Q: The residue that stands out at this site is an arginine on the target, a positive charge at the edge of a surface made largely of alanine, valine, leucine and isoleucine. The target is a STAS domain-containing protein from Mycolicibacterium, and the binder is a 90-residue minibinder.
Target sequence: MQEKNTAPIRFNSTHIGVRRALVDTSVISIQGQLCRPTTTSVWRTVEAELRRAPDSVALDLSDVTDIDAAGLSVLVSTAIRAGESDISFCLVGACEGAVGAALAQANLTDLFEIVPAATAP
Starting binder sequence: SIAEALREFAEFVRSNKSIEELAEYDWSKLEIKLSSSGVPPEMASSIIKLLKELIEEAISNGDSAEDSREFLVDFFENLFKLIERKERRQ

A model of the two together, with the target as the first chain:
Amino acid sequence: MQEKNTAPIRFNSTHIGVRRALVDTSVISIQGQLCRPTTTSVWRTVEAELRRAPDSVALDLSDVTDIDAAGLSVLVSTAIRAGESDISFCLVGACEGAVGAALAQANLTDLFEIVPAATAP
Amino acid sequence: SIAEALREFAEFVRSNKSIEELAEYDWSKLEIKLSSSGVPPEMASSIIKLLKELIEEAISNGDSAEDSREFLVDFFENLFKLIERKERRQ
Repeated sequence: MQEKNTAPIRFNSTHIGVRRALVDTSVISIQGQLCRPTTTSVWRTVEAELRRAPDSVALDLSDVTDIDAAGLSVLVSTAIRAGESDISFCLVGACEGAVGAALAQANLTDLFEIVPAATAP
Repeated sequence: SIAEALREFAEFVRSNKSIEELAEYDWSKLEIKLSSSGVPPEMASSIIKLLKELIEEAISNGDSAEDSREFLVDFFENLFKLIERKERRQ
């Protein structure tokens, strides 16, 4: 049984999923922390999906529970890299919760296209 | 200019400084340079705050200085590009 409550070896509880819709849309979902050091895994996943050159990518942040400045930098980098590759990009579920609060505090909200989770692809 | 501010910050970051030395960058000079280049004061302050937070997070997590340098420069470059893109579309 474990343990859990303070398994000090595991710093984060982060899950990353990728699903691909029929018309070349990739949705990358992140659950849990979008913080250093898990941002390395998130960026690696995002970069791999952008390299496939889909028509659009969405980051589904609806289940993100915590985000730091490194997490915000991943969002910024994804938006720029997608735009450079002519890939449409949006954030899902980022108007509320931890991500919404962090974007608002950093004055970054208006730099992104954000859609509600109910309309996500 | 913003490009000049970016170049100076990137050179400072890439000079193999320790992560603690990065925290000692002259943030007031950077903020003034961004503001005098047309960046709104609130935005200049937000950029500075985020750069400081990235450095504090790197110290707190014990990340390598090289990974931290890469994130700092990439973040500043990309944030500037995103702001420019938004301004052009308005």
How does the starting binder meet that surface?

A: Mostly through its helices 4 and 5. The target's arginine is R36, and binder D63, in a loop, forms a salt bridge with it. Binder E57 and L54 cover A69 and A70, while binder L82 sits among V76, A79, I80, L111 and F112. Each effect on binding described here comes from computation on modelled structures, not from an experiment.

Q: Take S46F/F75Y first. S46 is in binder helix 4 and F75 in helix 5. What happens?

A: This variant is predicted to be severely damaging, so the start remains the current lead. S46 hydrogen-bonds to target N107, and F75 lies against target S73 and V76. With both mutations, the model no longer places either residue reliably, so there are no new contacts to compare. One possibility is that a bulky phenylalanine suits the polar spot at N107 poorly, but the two mutations can't be separated.

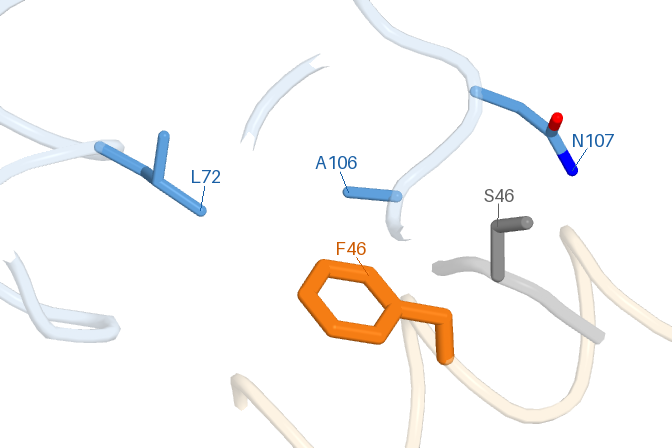
S46F, with the old side chain in gray, the new one in orange and target residues L72, A106 and N107 in blue. The close-ups each come from a single predicted structure, whose polar contacts are dashed; only those that persist from model to model count as bonds in the text.

Q: What about D63E/N78D, one mutation in the loop and one in helix 5?

A: It is predicted to be advantageous, and it becomes the current lead. E63 keeps the salt bridge with target R36. D78 keeps N78's hydrogen bond to target S77 and its contact with I80, and adds a salt bridge with target R81. The new negative charge beside R81 may help, though the pair was changed together.

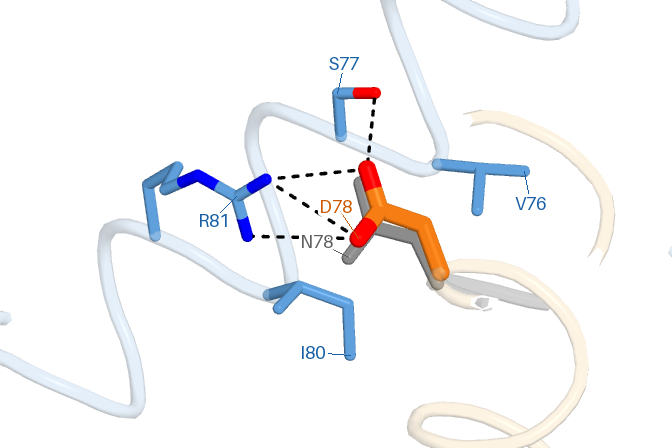
N78D beside target residues V76, S77, I80 and R81.

Q: Now S46G/F75N on that lead?

A: Severely damaging, by prediction, so the lead stands. S46 had been hydrogen-bonding to N107 and to the backbone of A106; G46 has no side chain to do so and only grazes both. N75 gains a hydrogen bond to S73 but loses V76, and a polar side chain is probably a poor match for that valine. Nearby, binder L50 trades A106 and L108 for L72.

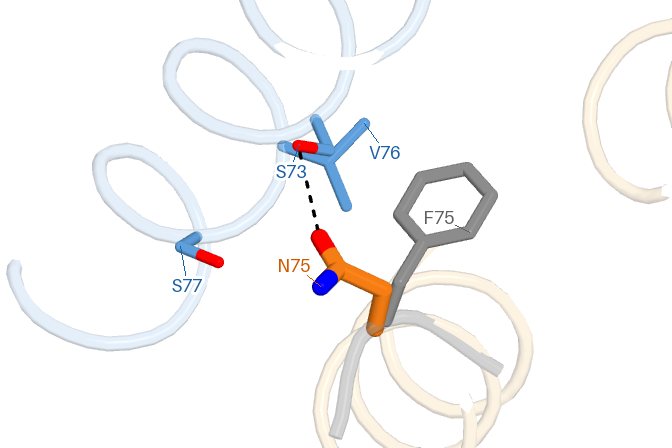
F75N beside target residues S73, V76 and S77.

Q: And E42N/E63I, which removes two acidic side chains from the binder?

A: The prediction is damaging, and the variant is dropped. E63 loses its salt bridge, and I63 makes only slight contact with R36; an uncharged side chain can't pair with an arginine. N42 does gain a hydrogen bond from its own backbone to N107, but that doesn't offset the rest. L50 also loses A106 and L108.

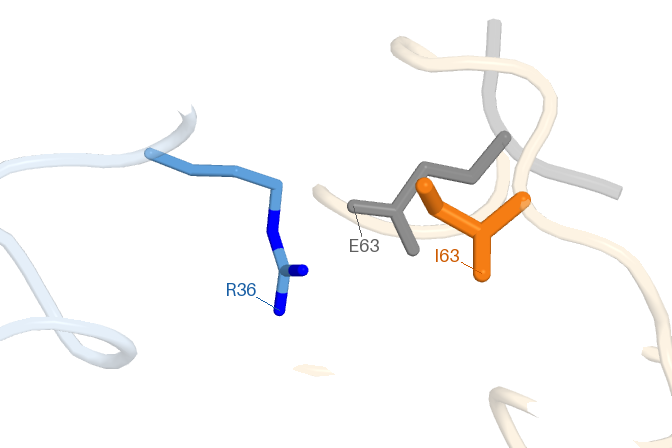
E63I beside target residue R36.

Q: L82M/K86M puts two methionines in helix 5. How does it fare?

A: It is predicted to be severely damaging, and the lead is unchanged. Yet M82 touches the same five target residues as L82 did, and M86 still rests on L111 as K86 did. The recorded losses lie elsewhere: L50 leaves A106 and L108, and E57 drops a hydrogen bond to the backbone of A69. These contacts don't account for so large a drop.

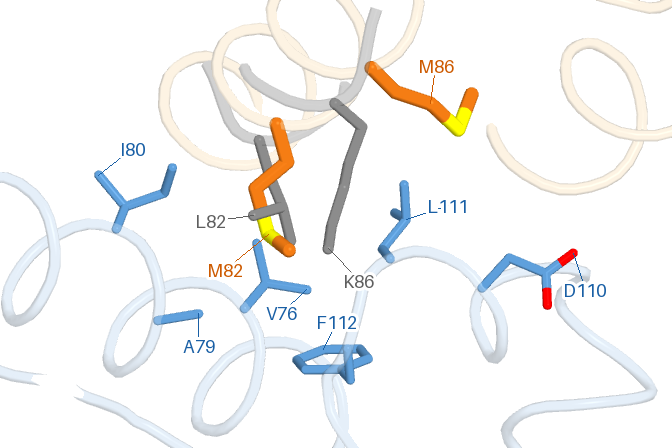
L82M and K86M beside target residues V76, A79, I80, D110, L111 and F112.

Q: What does L50M/R85Q do, with one mutation in each main helix?

A: This one is expected to be damaging, so it isn't kept. M50 still finds greasy neighbors, touching A69, L72 and L108, but gives up A106. R85 had been hydrogen-bonding to the backbone of A79 and covering I80; Q85 barely reaches I80. The shorter, uncharged glutamine may be unable to replace the arginine. Binder E57 also loses its contacts with D68 and A69.

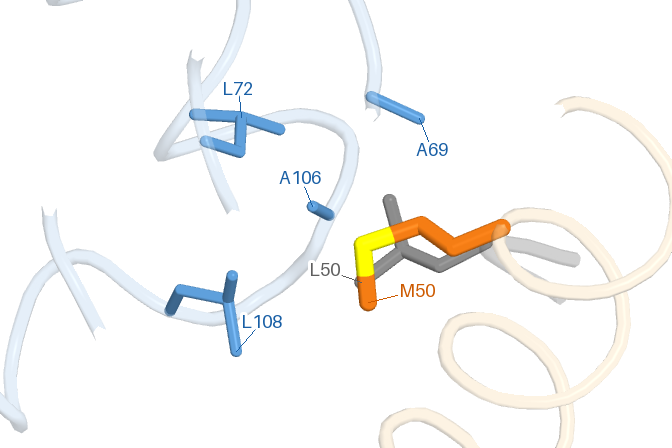
L50M beside target residues A69, L72, A106 and L108.

Q: Suppose both neighboring positive charges in helix 5 become greasy, as in R85I/K86L?

A: The variant is predicted to be severely damaging, and the lead stays. Neither new side chain is placed reliably, so their contacts can't be read. What is at stake is clear from the lead: R85's hydrogen bond to the backbone of A79 and its cover over I80, plus K86's contact with L111. Isoleucine can't make that side-chain hydrogen bond, which may be part of the cost.

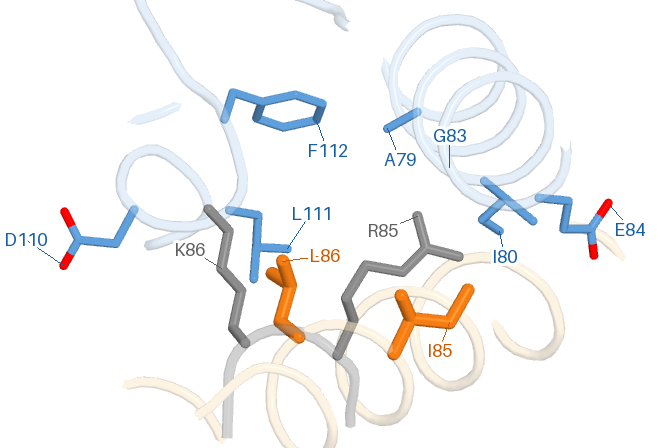
R85I and K86L beside target residues A79, I80, G83, E84, D110, L111 and F112.

Q: N61S/L82A shortens a side chain in each helix. What is the result?

A: Severely damaging, according to the prediction, and the lead holds. N61 rests on R36, and L82 fills the space among V76, A79, I80, L111 and F112. The model doesn't settle on a position for either replacement. Alanine is much smaller than leucine and probably leaves that greasy area poorly filled, though N61S may contribute too.

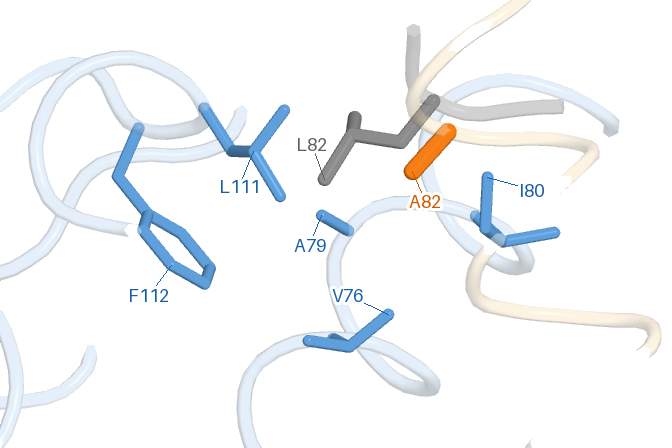
L82A beside target residues V76, A79, I80, L111 and F112.

Q: How about E53A/R85S?

A: Predicted to be damaging, so it goes no further. Position 53 changes little: glutamate and alanine alike make only a light contact with A69. At position 85, serine has no steady contact with the target, whereas R85 held the backbone of A79 and covered I80. Serine is probably too short to reach them.

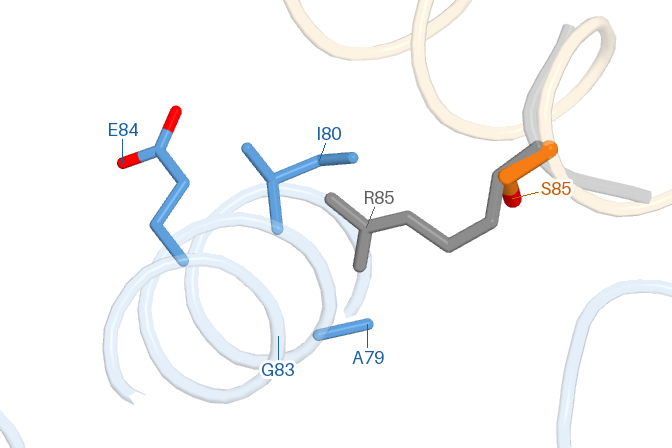
R85S beside target residues A79, I80, G83 and E84.

Q: Next is M43R/E53Q, both in helix 4.

A: The prediction is advantageous, and this becomes the current lead. M43 made only a slight contact with N107. R43 hydrogen-bonds to the backbone of N107, forms a salt bridge with D110 and lies against L111. A long, positive side chain suits an acidic neighbor, which may explain the gain. Q53 touches A69 as lightly as E53 did, and S46 gives up its hydrogen bonds to N107 and the backbone of A106.

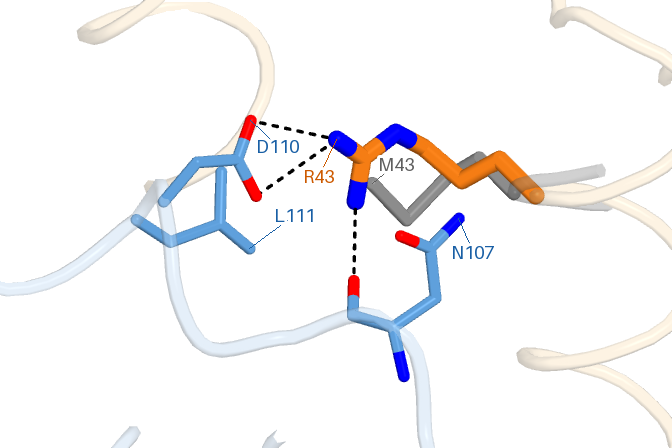
M43R beside target residues N107, D110 and L111.

Q: And A23R/L54F, with position 23 in helix 2 and position 54 in helix 4?

A: It is predicted to be advantageous and becomes the current lead. Position 23 has no steady contact with the target before or after. F54 keeps L54's contacts with A69 and A70, and the hydrogen bond from its own backbone to R36, while also covering R36. The larger aromatic ring probably offers more surface there, though A23R can't be ruled out as a contributor.

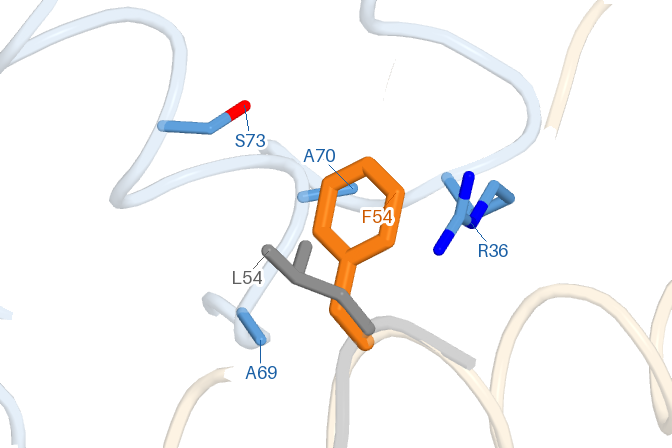
L54F beside target residues R36, A69, A70 and S73.

Q: S46G comes up again, now as S46G/F76L. Does this lead take it?

A: No, it is predicted to be damaging, and the lead is kept. S46 now only grazes A106 and N107, and G46 only grazes Q105 and A106. Position 76 has no steady contact with the target in either form. The contacts therefore offer no clear reason for the loss.

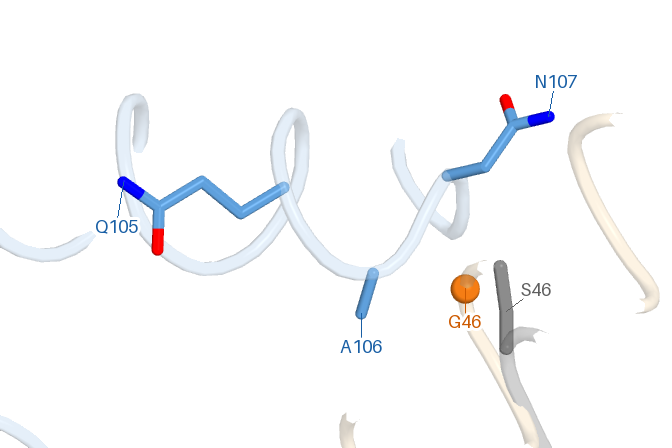
S46G beside target residues Q105, A106 and N107.

Q: What follows from L50Y/F54Q?

A: A severely damaging effect is predicted, so the lead remains. Y50 does well on paper: it hydrogen-bonds to the backbone of A69 and touches A69, L72 and A106. Q54, however, keeps only A69, losing R36 and A70. A polar glutamine probably covers this patch less well than phenylalanine. E57 also loses its contacts with D68 and A69, and the two mutations aren't separated.

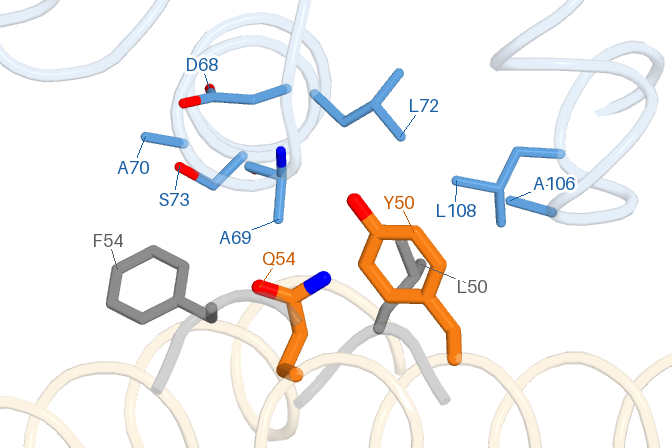
L50Y and F54Q beside target residues D68, A69, A70, L72, S73, A106 and L108.

Q: A58L/D78N returns position 78 to asparagine. What changes?

A: Little overall: the variant is predicted to be tolerated, with no real gain or loss, and the lead isn't replaced. N78 keeps the hydrogen bond to S77 and the contact with I80, so a polar side chain may matter more here than a negative charge. L58 loses A58's slight touch on R36. F54 also loses its contacts with R36, offset perhaps by small gains elsewhere.

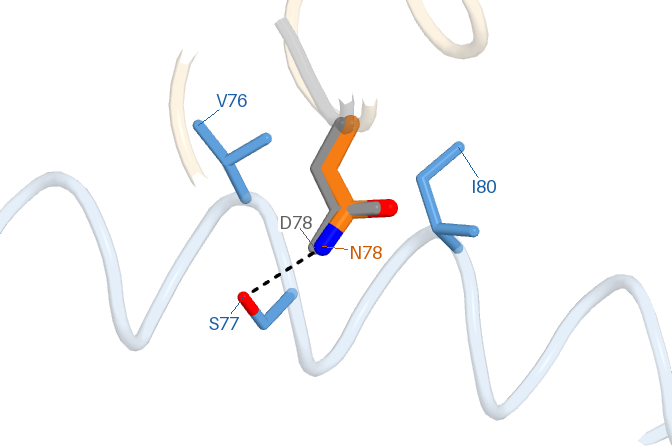
D78N beside target residues V76, S77 and I80.

Q: Does K33Q/I83L shift anything?

A: It is predicted to be tolerated, about level with the lead, which stays in place. L83 rests on L111 just as I83 did, as might be expected from two greasy side chains of similar size. Position 33, in helix 3, has no steady contact with the target either way.

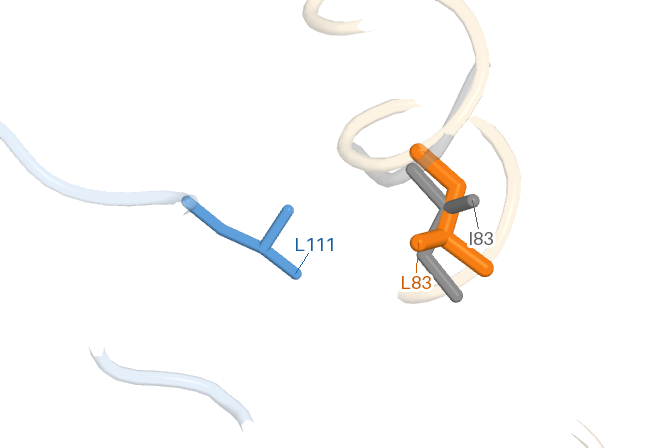
I83L beside target residue L111.

Q: Then F54L/E57Y, two neighbors of R36 in helix 4?

A: Severely damaging, on the prediction, and the lead is retained. E57 has a salt bridge with R36 and hydrogen bonds to the backbone of A69 and A70, despite sitting near the like charge of D68. Y57 only rests against R36; without a negative charge it can't form the salt bridge. L54 keeps A69 but loses R36 and A70. Both changes may contribute.

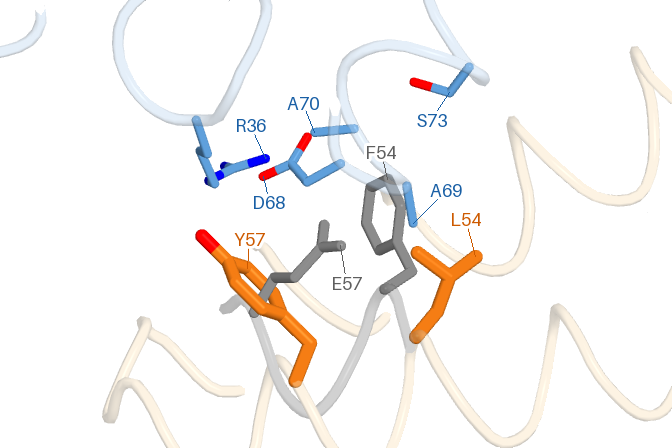
F54L and E57Y beside target residues R36, D68, A69, A70 and S73.

Q: Which design is the overall best?

A: The lead that combines D63E/N78D, M43R/E53Q and A23R/L54F. It is predicted to bind far better than the start.
Final binder sequence: SIAEALREFAEFVRSNKSIEELREYDWSKLEIKLSSSGVPPERASSIIKLLKQFIEEAISNGESAEDSREFLVDFFEDLFKLIERKERRQ

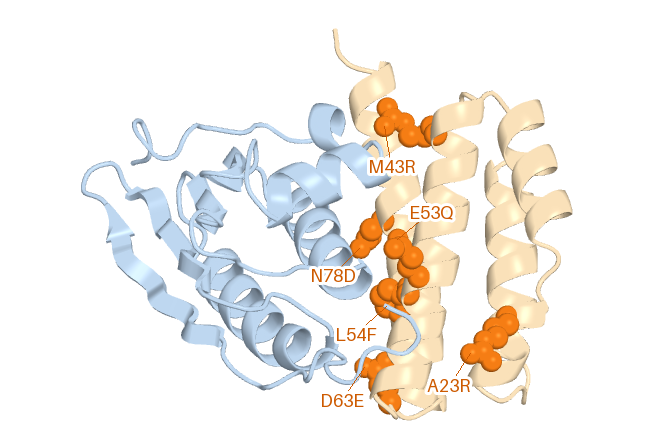
The whole final complex, with the target in pale blue, the binder in pale orange and the side chains that differ from the start as orange spheres.

Q: What does this target want from a binder?

A: The predictions favor acids facing R36: E57 and E63 both pair with it, and the variants that remove either charge lose ground. They favor phenylalanine at 54, over R36, A69 and A70, and a long positive side chain at 43, near D110. In helix 5, F75 and L82 cover the greasy surface around V76, and position 83 accepts isoleucine or leucine against L111. R85 has the most consistent support: glutamine, isoleucine and serine there all come out worse, each with a different partner. Position 78 takes aspartate or asparagine, both able to hydrogen-bond to S77.

What to avoid is a polar side chain at 54 or 75, a small one at 82, and the loss of charge at 57, 63 or 85. Glycine at 46 also fares poorly twice, for reasons the contacts only partly show. Because mutations came in pairs, most of these lessons are likely rather than settled.